# Nanobody variants against Tylenchina glutaredoxin-1

The target was glutaredoxin-1 from Tylenchina, a member of a family of small thiol-disulfide exchange proteins. The site lay around its Cys-Pro-Phe-Cys motif, where a loop ran into a helix and presented several ring-shaped side chains bordered by charged residues.

Target sequence: MSDAKSFVDEKIQKYKVAVFSKSYCPFCHKAKNALESFSYKPNAFYWLEIEERPDCQEIQDYLHSITGGRSVPRVFVGGKFFGGGDDTAAAHKNGNLQKTLEGVGALQ

Starting nanobody sequence: EVQLVESGGGLVQPGRSLTLSCAASGFTLSDYDVGWYRQAPGKQRELVAAIVGSRIFYADSVKGRFTISRDNAKNSIYLQMNSLRPEDTALYYCAAFSPDRGIAYWGQGTQVTVSS

Modelled complex:
């Protein structure tokens, strides 16, 4: 079985924006609203709902080890942890989300 | 034994109102965050409204028209849907969840059809 570390690291490195989410979580909805307000280059934006995956717990354990939290969403920009749902929404309001996305070359 | 049961769906004309109800059995609903979700044919399930602690969330498409409420004494949540539009046609689900415990319970859904 490929481990959760390899899977998560691949997505974080491959995509300018990578988000690990659960479909029922309102904080994930907040992050999605903020992030989808922008237009992305092809193949820049990755969004994964993890709650029904057999390896969900392993993914959350790994995300906890690299971010300090098991909660969703876990938002990564440019290969680095950006924040959770409230962090992402706050960054959208104050303009820092746009600056970070521009800085990593994610936007059209 | 754990169940969420939605009711109140139906066929209605545009501009009319419906109230959806969701009754929990086998657990205490007040211990959980709650929400209403909907899925239209060919679309992904989307958040409609949720109560998380003291915070209330609404999808932009329903703000000002829909109201979520909770009655802990009746172990139930409700969705008041006013000024219904054809775009609101969907299967509506209630859910109870605890993010820190990784628990989510879903109802079977109740159909709302808005048609002229």

All structures and outcomes described here were computed predictions, plausible but not verified by measurement. Residues were numbered sequentially along each chain, without an antibody numbering scheme.

In the starting design, the binder's Tyr37, Phe97, Ala104 and Trp106 gathered around target Tyr24, and Tyr37 also hydrogen-bonded to its backbone. The binder's framework residue Leu47 touched target Pro26 and His29, while Ala50, Val52, Arg55 and Phe57 of CDR2 together covered target Pro26 and Phe27. Each candidate carried one binder replacement and was compared with the working design, meaning the best design up to that point.

## 1. p.Gly102Leu

The affinity of the p.Gly102Leu candidate was estimated to be far lower than that of the starting design. Gly102, in CDR3, had only grazed target Lys22 and Tyr24, and with leucine the binder could not be placed reliably. A branched hydrocarbon may have been a poor match for this fairly polar spot.

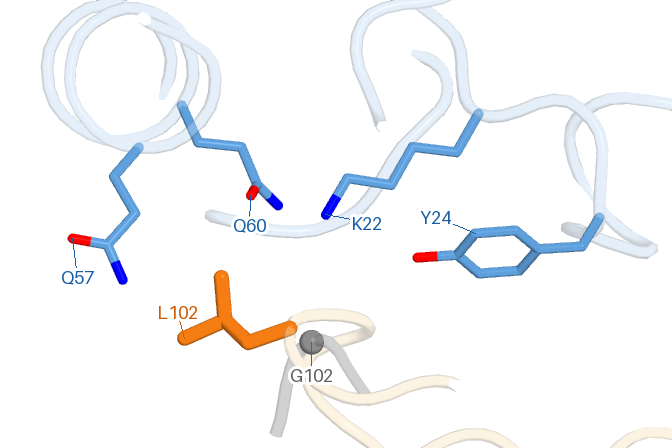
Close-up of p.Gly102Leu, with the old residue in gray, the new one in orange and target Lys22, Tyr24, Gln57 and Gln60 in blue. Throughout, dashed lines are the polar contacts of just the one model drawn; the description keeps to bonds found in a majority of the models.

## 2. p.Phe57Tyr

Introducing p.Phe57Tyr gave a steep decline in predicted binding. Phe57, in CDR2, had rested against target Pro26, Phe27 and Lys30, whereas the candidate had no dependable binding position. Tyrosine added only a hydroxyl, so its extra length or polarity was perhaps unwelcome on this largely nonpolar patch.

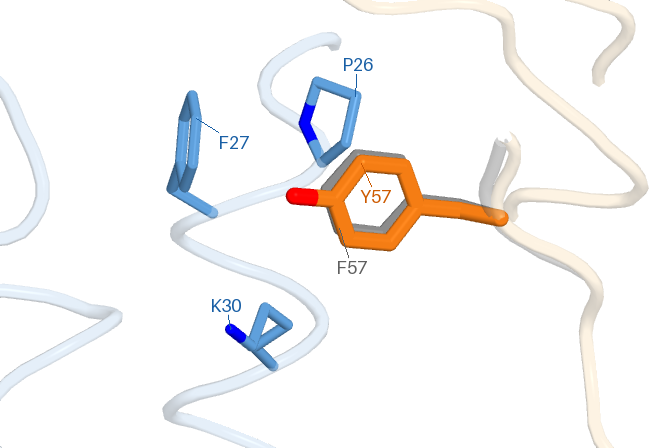
The p.Phe57Tyr candidate laid onto the earlier design's pose, with target Pro26, Phe27 and Lys30.

## 3. p.Phe97Met

With p.Phe97Met, predicted affinity was greatly diminished versus the working design. The ring of Phe97, in CDR3, had lain against target Tyr24 and Pro26, and no convincing complex emerged without it. Methionine, though hydrophobic, is flexible and probably could not reproduce that flat packing surface.

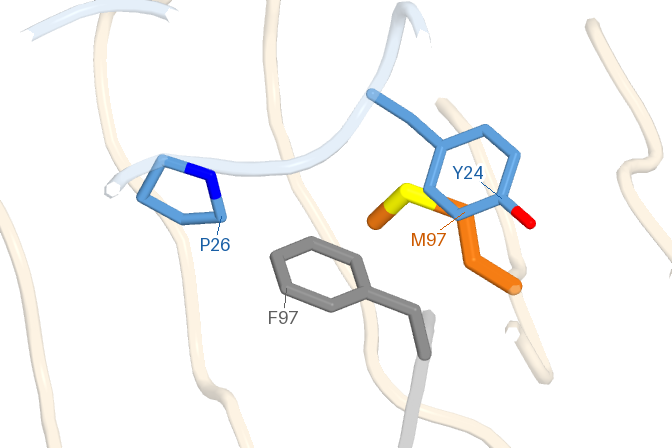
Close-up of p.Phe97Met beside target Tyr24 and Pro26.

## 4. p.Arg55Asn

Relative to the working design, p.Arg55Asn was predicted to bind worse. Arg55, in CDR2, had leaned on target Phe27 and formed a salt bridge with target Asp86, despite the nearby positive charge of target Lys30. The candidate's placement was uncertain, but a short, neutral asparagine presumably lacked both the reach and the charge for this role.

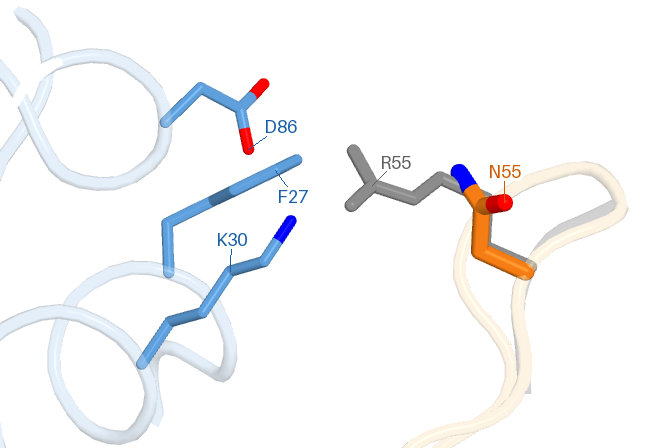
Close-up of p.Arg55Asn with target Phe27, Lys30 and Asp86.

## 5. p.Phe97Trp

The p.Phe97Trp candidate's affinity was estimated to be far below that of the working design. Phenylalanine had fitted against target Tyr24 and Pro26, while tryptophan left the binder's position unresolved. Together with the methionine result, this suggested that size and shape mattered here as well as hydrophobicity.

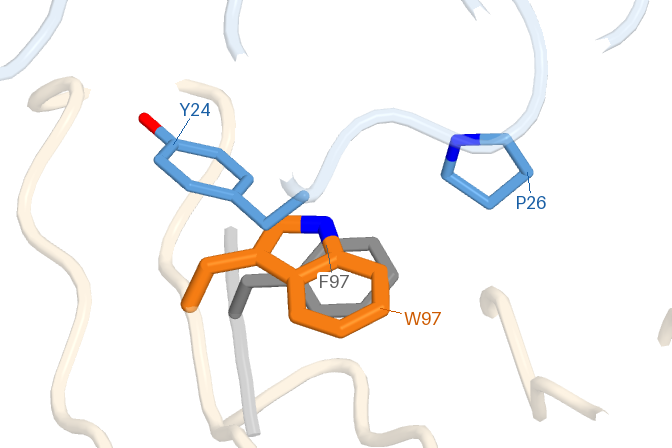
Close-up of p.Phe97Trp beside target Tyr24 and Pro26.

## 6. p.Gly102Asn

Introducing p.Gly102Asn brought an improvement in predicted binding. Where glycine had made only glancing contact, asparagine hydrogen-bonded to target Lys22 and the backbone of target Glu51. The binder's Pro99 also gained a backbone hydrogen bond to target Lys22 and contact with target Tyr24. An amide can both donate and accept hydrogen bonds, which probably suited this spot as leucine had not. This candidate became the working design.

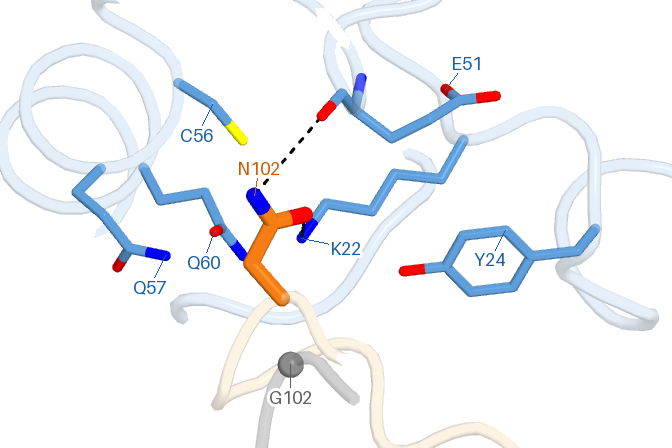
Close-up of p.Gly102Asn among target residues including Lys22, Tyr24 and Glu51.

## 7. p.Arg101Glu

With p.Arg101Glu, predicted affinity stayed at about the level of the working design. Arg101, in CDR3, had made no lasting contact with the target, and glutamate only brushed target Gln57. The charge reversal was probably too peripheral to matter, and it was not carried forward.

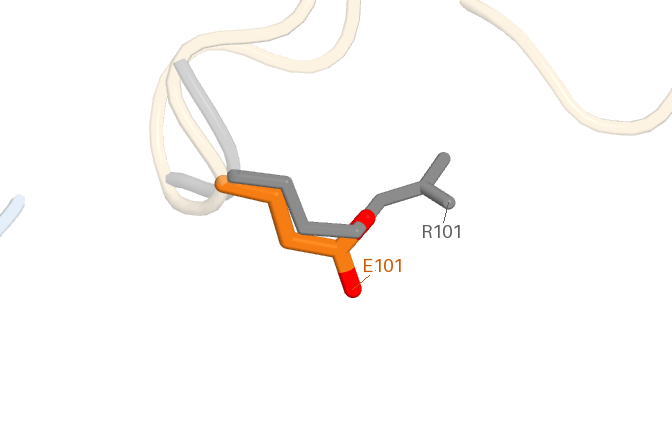
Close-up of p.Arg101Glu, with no target residue near enough to be drawn.

## 8. p.Arg101Thr

Relative to the working design, p.Arg101Thr was expected to bind far worse. No trustworthy complex emerged, and the contacts did not explain why, since arginine had no steady partner to lose. Unlike arginine and glutamate, threonine branches close to the backbone and might have disturbed the shape of CDR3.

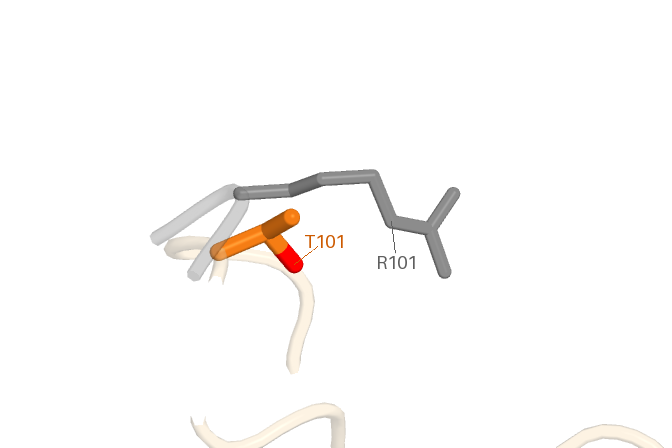
Close-up of p.Arg101Thr, with no target residue within drawing range.

## 9. p.Asp100Arg

The affinity of the p.Asp100Arg candidate was estimated to be much lower than that of the working design. Asp100, in CDR3, had skimmed target Gln60, Arg70 and Ser71, and with arginine the binder found no settled position. A long, positive side chain may have been repelled by target Arg70.

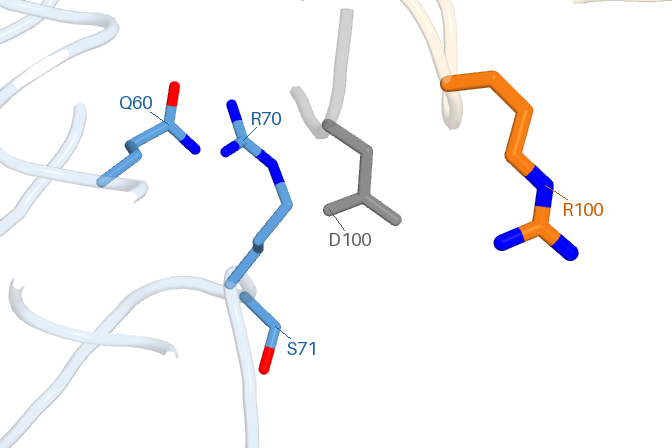
The p.Asp100Arg candidate laid onto the earlier design's pose, with target Gln60, Arg70 and Ser71.

## 10. p.Asn102Asp

Introducing p.Asn102Asp led to a decline in predicted binding. Aspartate formed a salt bridge with target Lys22 but lost asparagine's hydrogen bond to the backbone of target Glu51. The binder's Pro99 also lost its contacts with target Lys22 and Tyr24. The new charge pair apparently did not compensate for giving up the amide's hydrogen-bond donor.

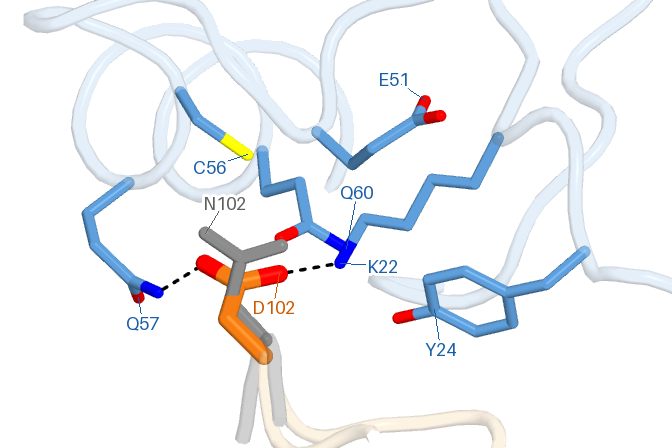
Close-up of p.Asn102Asp among target residues including Lys22, Tyr24 and Glu51.

## 11. p.Arg55Tyr

With p.Arg55Tyr, computed affinity was diminished versus the working design. The binder sat differently, with tyrosine hydrogen-bonding to the backbone of target His29 and lying against target His29, Lys30 and Asn33. These contacts seemed not to make up for arginine's with target Phe27 and Asp86. As with asparagine, losing the salt bridge was a plausible cause.

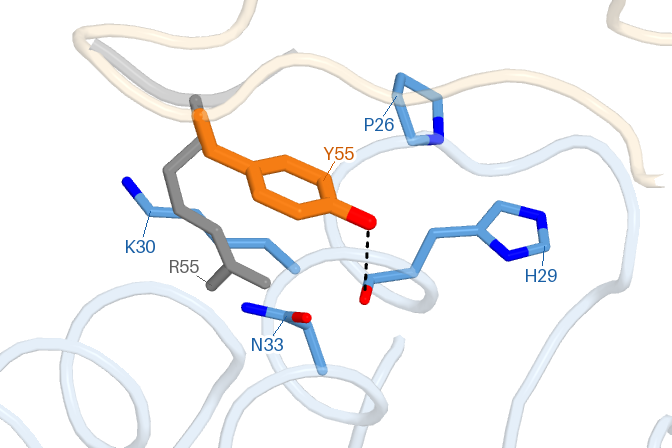
Close-up of p.Arg55Tyr with the old binder laid onto the new pose, showing target Pro26, His29, Lys30 and Asn33.

## 12. p.Asn102Ser

Relative to the working design, p.Asn102Ser was predicted to bind much worse. The complex was too uncertain for new contacts to be assigned. Serine, although polar, was probably too short to link target Lys22 and the backbone of target Glu51 as asparagine had.

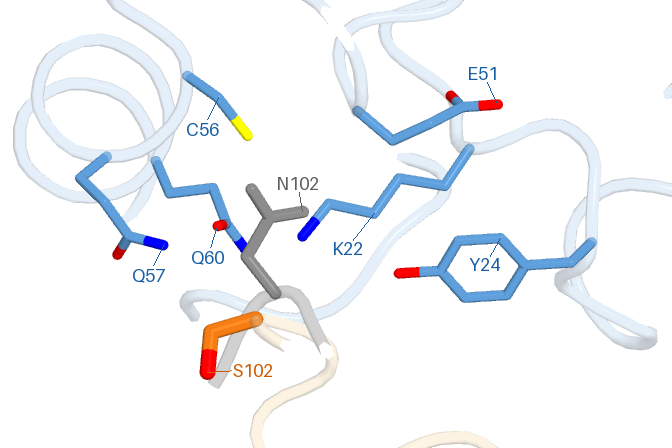
The p.Asn102Ser candidate laid onto the earlier design's pose, with target residues including Lys22, Tyr24 and Glu51.

## 13. p.Phe57Trp

The p.Phe57Trp candidate's affinity was estimated to be far lower than that of the working design. Tryptophan kept the contact with target Lys30 but lost those with target Pro26 and Phe27. Its larger ring system may not have fitted the space that phenylalanine had occupied.

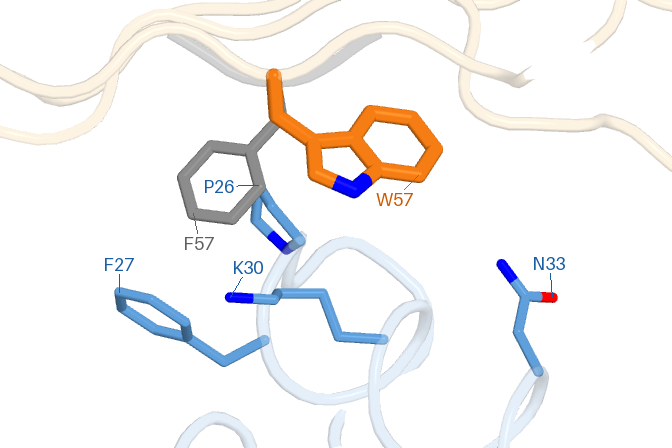
Close-up of p.Phe57Trp with target Pro26, Phe27, Lys30 and Asn33.

## 14. p.Phe57Asp

Introducing p.Phe57Asp produced a large drop in modelled binding. Packing against target Pro26, Phe27 and Lys30 dwindled to a faint touch on Phe27. Hydrogen bonds appeared elsewhere, from binder Gln44 to target Lys32 and from binder Asn102 to target Tyr24. They apparently could not offset putting a small, charged group where nonpolar contact had been.

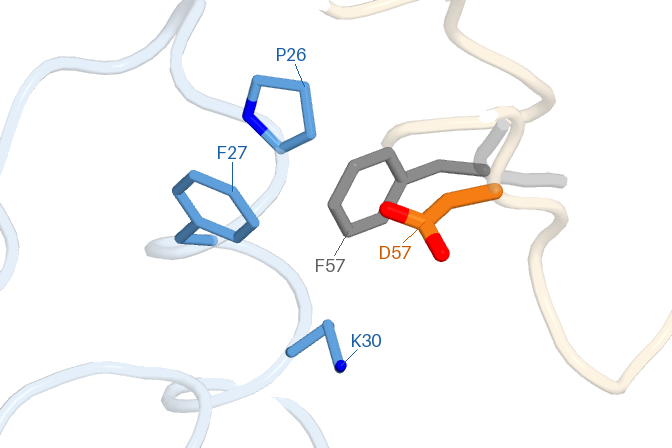
Close-up of p.Phe57Asp with target Pro26, Phe27 and Lys30.

## 15. p.Asp100Asn

With p.Asp100Asn, predicted affinity fell sharply versus the working design. Aspartate had only lightly touched target Gln60, Arg70 and Ser71, yet its neutral counterpart left the binder without a reliable placement. Both replacements here removed a negative charge, which may have attracted target Arg70 or supported the shape of CDR3.

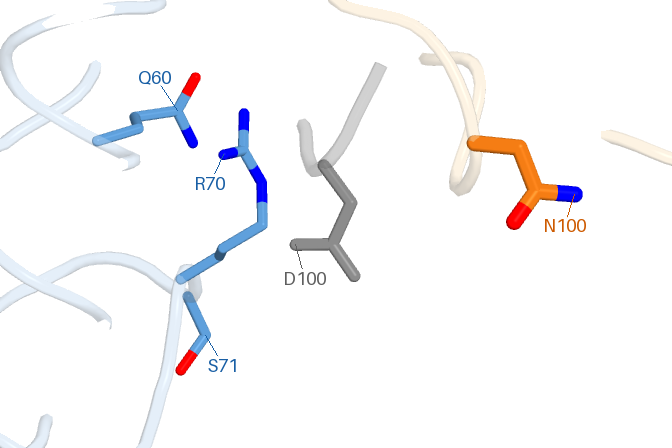
The p.Asp100Asn candidate laid onto the earlier design's pose, with target Gln60, Arg70 and Ser71.

## 16. p.Pro99Glu

Relative to the working design, p.Pro99Glu was predicted to bind better. Pro99, in CDR3, had touched target Tyr24 and hydrogen-bonded through its backbone to target Lys22. Glutamate instead lay along target Lys22, Ser71 and Val72 and hydrogen-bonded to the Val72 backbone, while binder Asn102 gained a hydrogen bond to target Tyr24. The longer side chain probably helped by bringing an acceptor within reach of the target loop's backbone. Glu99 joined Asn102 in the working design.

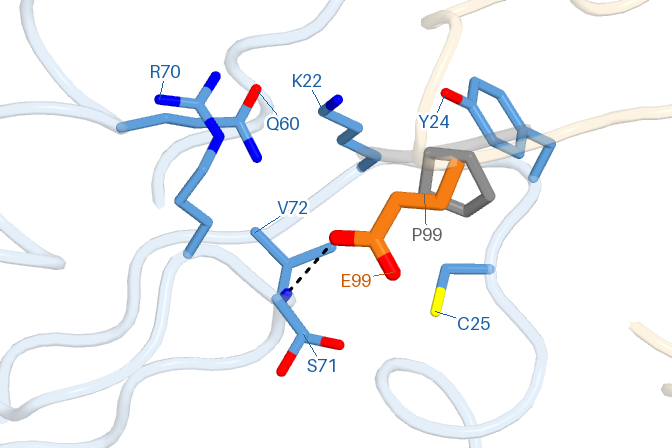
Close-up of p.Pro99Glu among target residues including Lys22, Tyr24, Ser71 and Val72.

## 17. p.Phe57Ile

The affinity of the p.Phe57Ile candidate was estimated to be higher than that of the working design. In that design, phenylalanine had contacted target Pro26 and Phe27. Isoleucine met target Phe27 and Lys30, and binder Tyr37 stopped packing against target Tyr24. These contacts alone did not explain the gain, though a compact nonpolar side chain may have fitted more comfortably than a ring. Ile57 was carried forward.

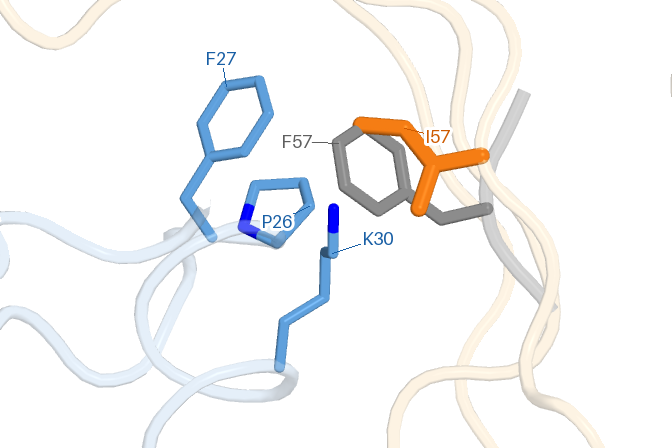
Close-up of p.Phe57Ile with target Pro26, Phe27 and Lys30.

## 18. p.Phe97Trp

Introducing p.Phe97Trp, this time alongside Ile57, Glu99 and Asn102, gave a decline in predicted binding. Tryptophan preserved the contacts with target Tyr24 and Pro26, but packing was lost between binder Glu99 and target Ser71 and between binder Asn102 and target Glu51. The bulkier ring may have nudged the rest of CDR3 aside. Phe97 was kept.

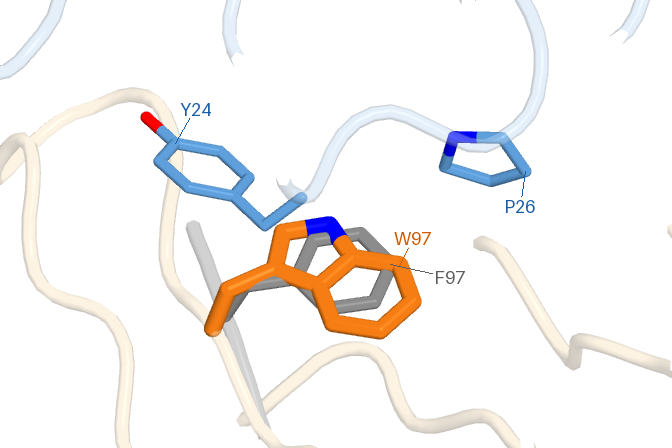
Close-up of p.Phe97Trp with target Tyr24 and Pro26.

## The best design

Candidate 17, p.Phe57Ile + p.Pro99Glu + p.Gly102Asn, ranked highest overall. It was predicted to bind far better than the starting design, and its interface was modelled with confidence.

Final sequence: EVQLVESGGGLVQPGRSLTLSCAASGFTLSDYDVGWYRQAPGKQRELVAAIVGSRIIYADSVKGRFTISRDNAKNSIYLQMNSLRPEDTALYYCAAFSEDRNIAYWGQGTQVTVSS

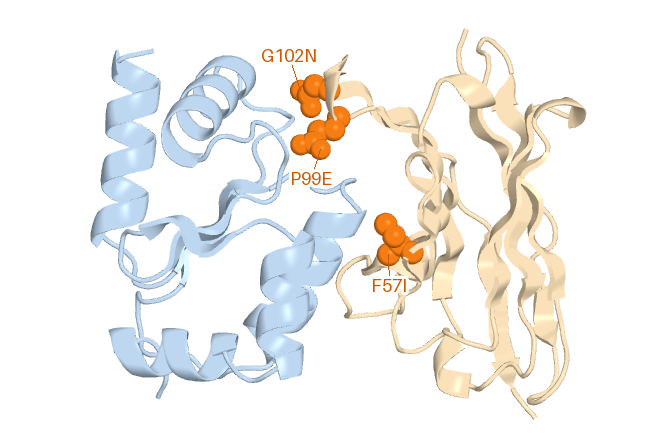
The whole final complex, with the target in pale blue, the binder in pale orange and the side chains of p.Phe57Ile + p.Pro99Glu + p.Gly102Asn as orange spheres.

## What the target wanted from a binder

The predictions favored a largely nonpolar surface over target Tyr24, Pro26 and Phe27. Binder Phe97 spanned the first two and ranked above methionine and tryptophan. At binder position 57, isoleucine ranked above phenylalanine, while tyrosine, tryptophan and aspartate fell far below it. The binder's Tyr37, Leu47, Ala50, Val52, Ala104 and Trp106 completed this core, and its Gln44 hydrogen-bonded to target Lys32, but none of these was varied.

Around the core, the predictions favored polar binder side chains with suitable reach: Arg55 for a salt bridge with target Asp86, Glu99 for the backbone of target Val72, and the Asn102 amide for target Lys22, Tyr24 and the Glu51 backbone. They argued against asparagine or tyrosine at binder position 55 and against leucine, serine or aspartate at 102. Even where direct contact was slight, they favored keeping the binder's negatively charged Asp100 and avoiding threonine at 101, where arginine and glutamate served about equally.